The target is RsfS, a bacterial ribosomal silencing factor. The site spans a face of beta strands and the neighboring helical and loop residues, mixing hydrophobic side chains with acidic ones.

Target sequence: MNNLDIAKAIGKAAQDKKASRLVIQDLRNRSDICDYQVVCSASSDRQTQAICSSIEEYLKKNLQVRPIAIEGKQTGHWILIDYGSVIVHVFLEEIRDYYALEDLWSDADLVHLED

Starting nanobody: QVQLVESGGGSVQAGGSLRLSCAASGNTDNVKVYGWFRQAPGKEREGVAALSIIRGKAYYADSVKGRFTVSLDNAKNTVYLQMNSLKPEDTALYYCAATDSPLALWYFQAKFWDYWGQGTQVTVSA

In silico complex, binder last:
Amino acid sequence: MNNLDIAKAIGKAAQDKKASRLVIQDLRNRSDICDYQVVCSASSDRQTQAICSSIEEYLKKNLQVRPIAIEGKQTGHWILIDYGSVIVHVFLEEIRDYYALEDLWSDADLVHLED
Amino acid sequence: QVQLVESGGGSVQAGGSLRLSCAASGNTDNVKVYGWFRQAPGKEREGVAALSIIRGKAYYADSVKGRFTVSLDNAKNTVYLQMNSLKPEDTALYYCAATDSPLALWYFQAKFWDYWGQGTQVTVSA
């Protein structure tokens, strides 16, 4: 199982819970922190938490992959899910706009999920 | 609150080495990331190195990779920056920083860091 497959599975699980503005950035050769960064958002803390749970359950059941750490799930304002070489951010929309996280690598290649 | 006190700065000739220390005290159990920043005269403060407590991994700015090493002594709550093969361009005021936010690991930007030391001067002469 490669890290691209993990990133795509995360994206699918997030879409199943109607995450908005889903972006997968290929950060290989741009960051030492991870190979892929997944950023998505939701309109409520309950939805961000549901997205996080969907990702955790889907990867556990289908790929037997568990995160190293999850931060921010209790508040649901900014959830970080650390899968090692794949990092996931699930934001409330207004929090995402404030930090503009993906702008740090605005020229990164994007991974597109297939229709 | 977390308090950070740097030491170990000084003057050294190019090619030399220094080790900076950062003693951390206060409520350190929640710290997620320790880091080192530097600021040269007339320049913006820039990130140098970060140590993620959660991942047990160190991350470096490109300008210092292979020359600097960050580490932590948990027993002493002390973060170190070993600086080898020093260059005049490394001359700066070096700051220790810490945060209980997971975000700082992904960004060498000062706005993501909660706690700061007063800095220790490193001067590298040609």

Numbering runs sequentially along each chain, not by an antibody scheme, and residues belong to the nanobody unless marked as the target's. All structures and binding changes here are computed, not measured.

How does histidine in place of Arg55, with isoleucine in place of Tyr59, affect predicted affinity? It is detrimental. In the starting CDR2 loop, Arg55 forms a salt bridge with target Asp82 and hydrogen bonds to the backbone of target Ile33 and Gly84, while Tyr59 rests against target Asp32 and Ile33. The variant cannot be placed reliably, and the starting design remains the running best.

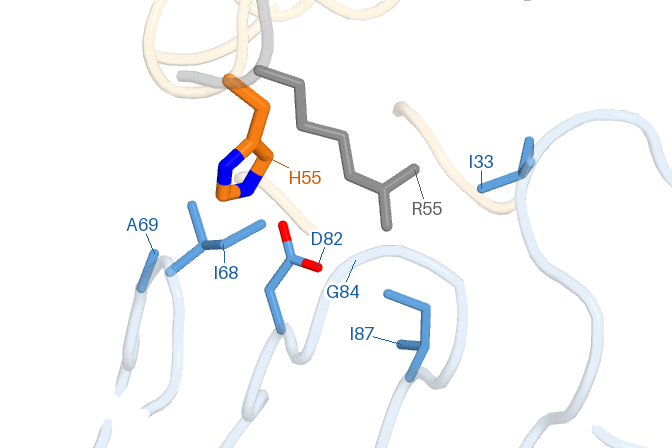
Histidine (orange) in place of Arg55 (gray), with target residues including Ile33, Asp82 and Gly84 in blue. Only one of the repeated predictions is pictured each time, with dashes for its possible hydrogen bonds; the text goes by what most predictions agree on, which may be fewer bonds.

Is methionine in place of Ile54, with histidine in place of Arg55, likely to strengthen binding? No, it is predicted to weaken it. Ile54 only grazes target Ala69 and Glu71, and the variant's pose is again uncertain. The shared histidine, shorter than arginine and mostly uncharged, is a plausible cause.

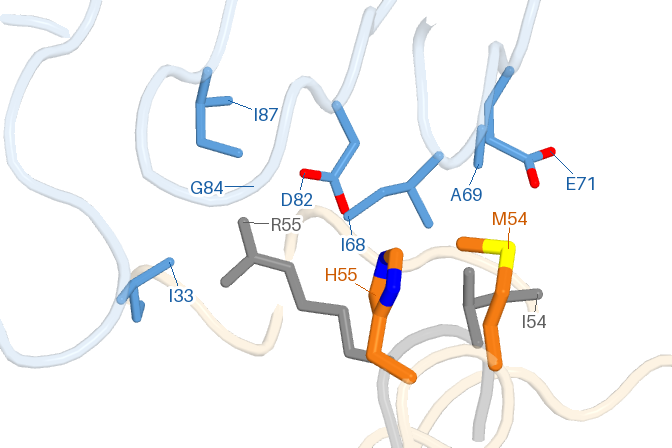
Methionine in place of Ile54 and histidine in place of Arg55, overlaid on the earlier pose near target Ala69 and Asp82.

Is predicted binding diminished with arginine in place of Lys32 and methionine in place of Tyr107? No, it is about the same, and neither is kept. In CDR1, arginine preserves the salt bridge to target Glu71. In CDR3, methionine still meets target Leu101 and Leu104 but loses target Trp105.

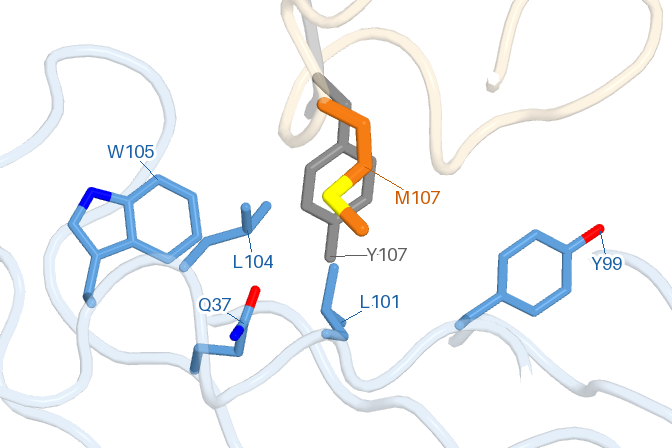
Methionine in place of Tyr107, near target Leu101, Leu104 and Trp105.

Will methionine in place of both Ile54 and Arg55 let the binder engage more strongly? No, less strongly, the model predicts. No dependable pose emerges, though methionine's lack of charge suggests that length alone cannot replace arginine.

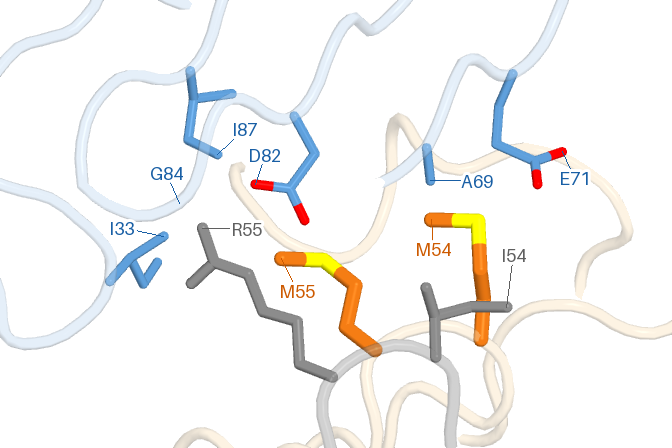
Methionine in place of Ile54 and Arg55, near target Ala69 and Asp82.

Does tyrosine in place of Trp106, with arginine in place of Lys111, leave predicted binding better or worse than the running best? Better, and both CDR3 mutations carry forward. Tyrosine keeps tryptophan's contacts with target Ile33 and Ile87, trades target Leu80 for Cys34, and hydrogen-bonds to target Gln37. Arginine brushes target Tyr99, where lysine had no stable partner. Either could contribute.

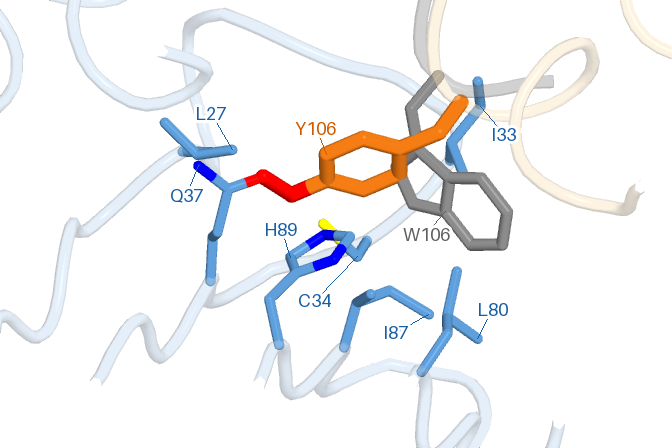
Tyrosine in place of Trp106, near target Ile33, Gln37 and Ile87.

Is leucine in place of Pro102, with phenylalanine in place of Trp113, enhancing, neutral or detrimental for predicted affinity? Enhancing, and both are kept. Proline meets only target Glu71, whereas leucine also reaches target Ala69, Ile70 and Leu80. Its backbone, which has the amide hydrogen proline lacks, bonds to target Glu71. Ser101 also engages that glutamate as Lys32 lets go. Position 113 makes no lasting contact either way.

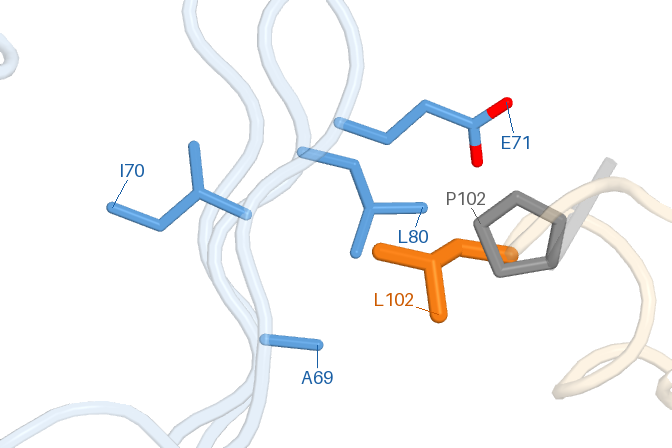
Leucine in place of Pro102, near target Ala69, Glu71 and Leu80.

Is tyrosine in place of Arg55, with lysine in place of Ser101, likely to strengthen binding? No, it is predicted to weaken it greatly. Tyrosine hydrogen-bonds to target Asp82 but cannot form the salt bridge, and lysine loses serine's bond to target Glu71. The pose shifts, stripping away much of Leu102's packing.

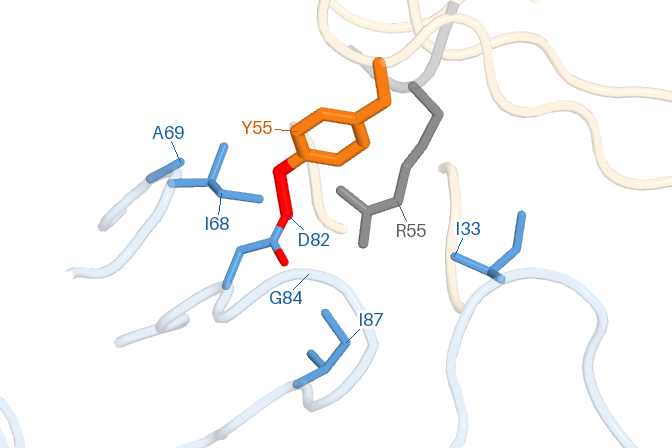
Tyrosine in place of Arg55, near target Ile68 and Asp82.

Is predicted binding diminished with glycine in place of Ala104 and phenylalanine in place of Tyr107? No, it is greatly enhanced, and both join the running best. Neither new residue holds a steady contact, although Tyr107 had been lying against target Ile33, so their own contacts do not explain the gain. The loop may settle differently: Leu103 now reaches target Leu80, and framework Lys65 pairs with target Asp32.

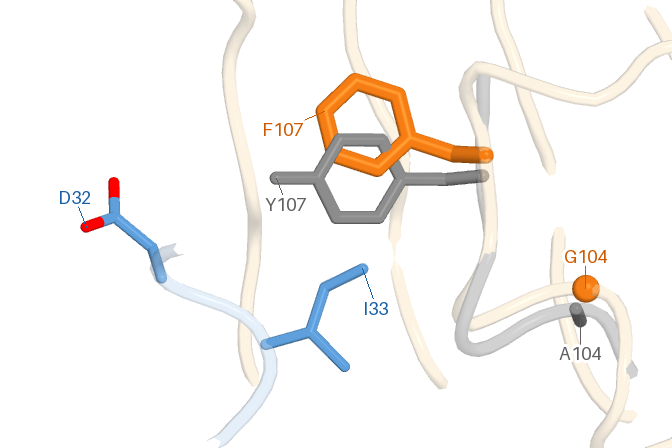
Glycine in place of Ala104 and phenylalanine in place of Tyr107, with target Asp32 and Ile33.

Will glutamate in place of Leu105, with asparagine in place of Arg111, let the binder engage more strongly? No, far less strongly by prediction. Leu105 sits loosely by target Ile33, Asp82 and Ile87, while Arg111 bonds to the backbone of target Tyr99. Charge repulsion and lost reach are possible causes, but there is no trustworthy pose to check.

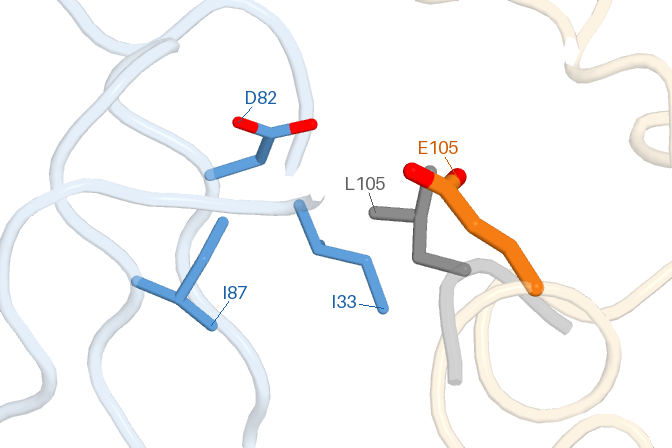
Glutamate in place of Leu105, with target Ile33, Asp82 and Ile87.

Does glutamate in place of Lys32, with serine in place of Tyr106, leave modelled binding better or worse? Far worse. Tyr106 by now hydrogen-bonds to target Gln37 and His89 and nestles against target Ile87 and Trp105, whereas serine only skims this area. Glutamate loses lysine's faint contact with target Glu71, which may repel it.

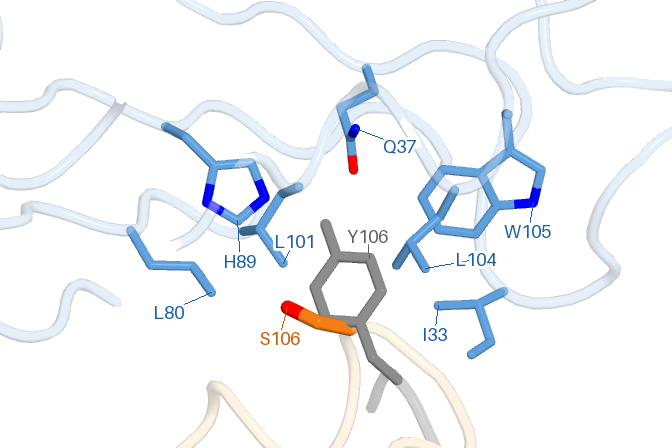
Serine in place of Tyr106, near target Gln37, His89 and Trp105.

How does isoleucine in place of Leu102, with tyrosine in place of Phe112, affect predicted affinity? It is detrimental. Isoleucine retains leucine's contacts, but tyrosine loosens phenylalanine's hold on target Trp78, Tyr99 and Leu101. A hydroxyl may suit that hydrophobic patch poorly, though this round does not separate the mutations.

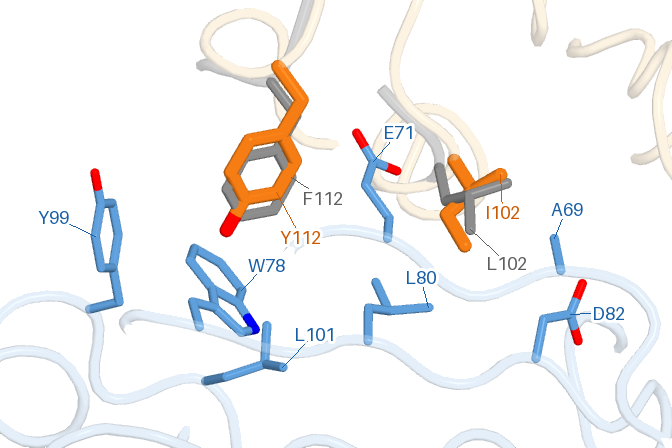
Isoleucine in place of Leu102 and tyrosine in place of Phe112, near target Trp78, Leu80 and Tyr99.

Is histidine in place of Leu102, with glutamate in place of Tyr106, likely to strengthen binding? No, much weaker binding is expected. Histidine gains a hydrogen bond to target Asp82 but leaves target Ala69. Glutamate bonds to target Trp105 instead of Gln37 and His89. The new bonds apparently cannot repay what is lost.

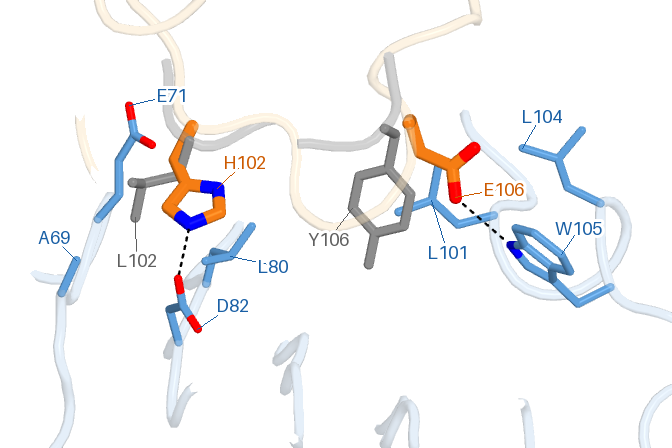
Histidine in place of Leu102 and glutamate in place of Tyr106, near target Asp82 and Trp105.

Is predicted binding diminished with tyrosine in place of Arg55 and valine in place of Tyr106? Yes, greatly. Position 55 loses its salt bridge and its bonds to the target backbone. Valine, small and without a hydroxyl, only grazes target Gln37 and His89, suggesting that hydrophobicity alone is insufficient there.

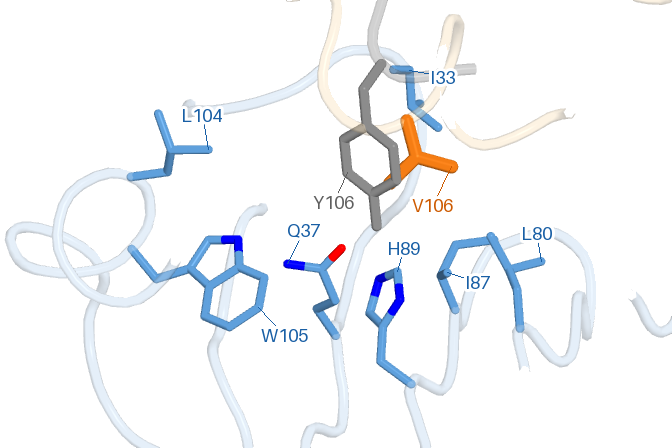
Valine in place of Tyr106, near target Gln37, Ile87 and His89.

Will methionine in place of Leu102, with alanine in place of Phe107, let the binder engage more strongly? No, far less strongly in the model. Methionine keeps leucine's contacts and adds target Ile70, and Phe107 has no stable contact to lose. Phe112 does slip off target Trp78, but the contacts hardly explain so large a drop.

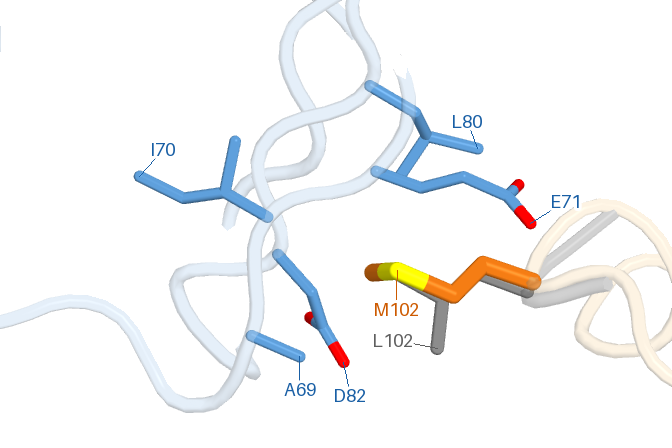
Methionine in place of Leu102, near target Ala69, Ile70 and Leu80.

Does valine in place of Ile54, with glycine in place of Phe108, leave predicted binding better or worse than the running best? Better, and both carry forward. Valine brushes target Ile68 and Ala69 as isoleucine did, and position 108 still has no steady partner. The benefit may be indirect, since Lys32 regains its salt bridge to target Glu71 and Phe107 settles against target Ile33.

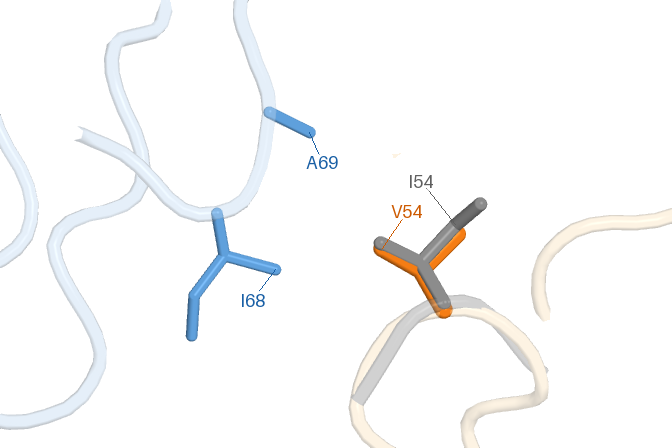
Valine in place of Ile54, near target Ile68 and Ala69.

Is tyrosine in place of Leu102, with alanine in place of Arg111, enhancing, neutral or detrimental for predicted affinity? Detrimental. Tyrosine preserves leucine's contacts, but alanine gives up the hydrogen bond to the backbone of target Tyr99. The contacts that Lys32 and Phe107 gained in the previous round also disappear.

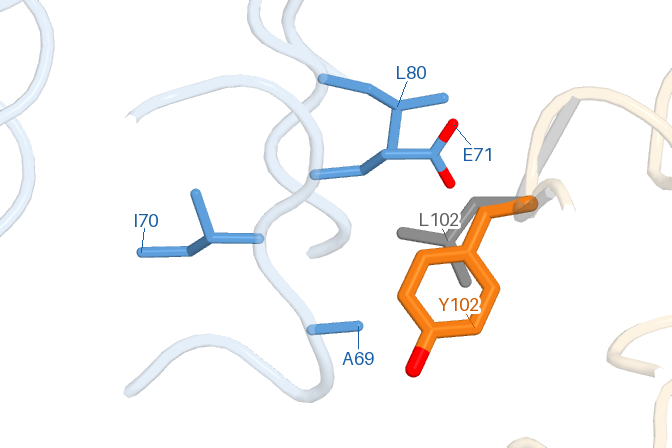
Tyrosine in place of Leu102, near target Ala69, Glu71 and Leu80.

Is serine in place of Arg55, with asparagine in place of Leu102, likely to strengthen binding? No, it is predicted to weaken it sharply. Serine keeps none of arginine's contacts. Polar asparagine retains the backbone bond to target Glu71 but loses the hydrophobic contacts with target Ala69 and Leu80.

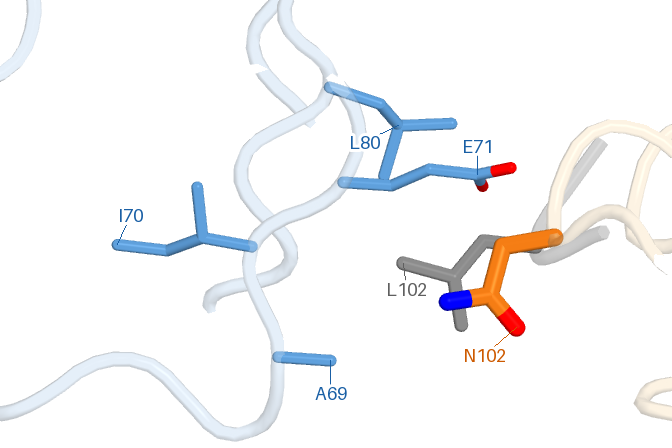
Asparagine in place of Leu102, near target Ala69, Glu71 and Leu80.

Is predicted binding diminished with aspartate in place of Tyr106 and glutamine in place of Gly108? Yes, severely. Short, charged aspartate loses the ring's broad packing and the bonds to target Gln37 and His89, merely brushing target Leu101 and Leu104. Glutamine, like glycine, finds no steady partner, though it could alter the loop's shape.

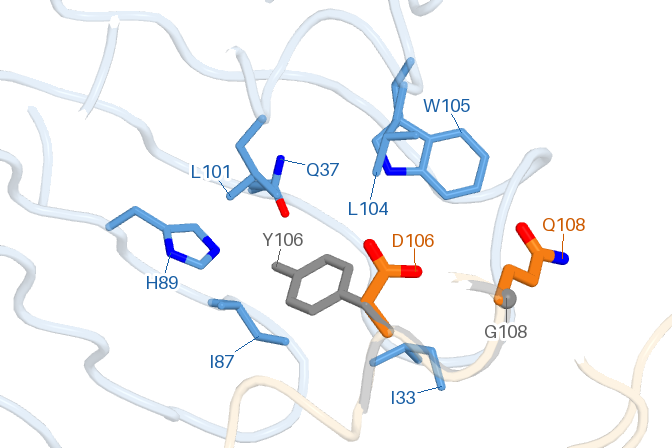
Aspartate in place of Tyr106 and glutamine in place of Gly108, with target Gln37, His89 and Leu101.

The best design overall carries Val54, Leu102, Gly104, Tyr106, Phe107, Gly108, Arg111 and Phe113. It is predicted to bind far better than the start, with a confidently modelled interface.

Final sequence: QVQLVESGGGSVQAGGSLRLSCAASGNTDNVKVYGWFRQAPGKEREGVAALSIVRGKAYYADSVKGRFTVSLDNAKNTVYLQMNSLKPEDTALYYCAATDSLLGLYFGQARFFDYWGQGTQVTVSA

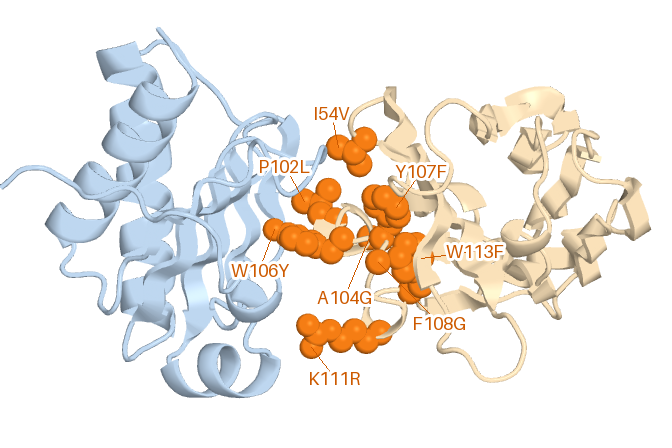
The final complex, with the target pale blue, the binder pale orange and mutated side chains as orange spheres.

What does RsfS want from a binder? The predictions favor arginine at 55, spanning target Asp82 and the nearby backbone; leucine at 102, covering target Ala69 and Leu80 while its backbone bonds to target Glu71; and tyrosine at 106, combining ring packing with bonds to target Gln37 and His89. Around these, Leu103 and Phe112 cover target Trp78, Lys32 and Lys65 pair with target acids, and Arg111 reaches the backbone of target Tyr99. Glycines at 104 and 108 accompany gains, perhaps through loop shape.

The predictions disfavor losing the charge at 55, small or acidic residues at 106, and further replacement of Leu102. Because the mutations come in pairs, each of these preferences is an inference, firmest where the same position recurs with different partners.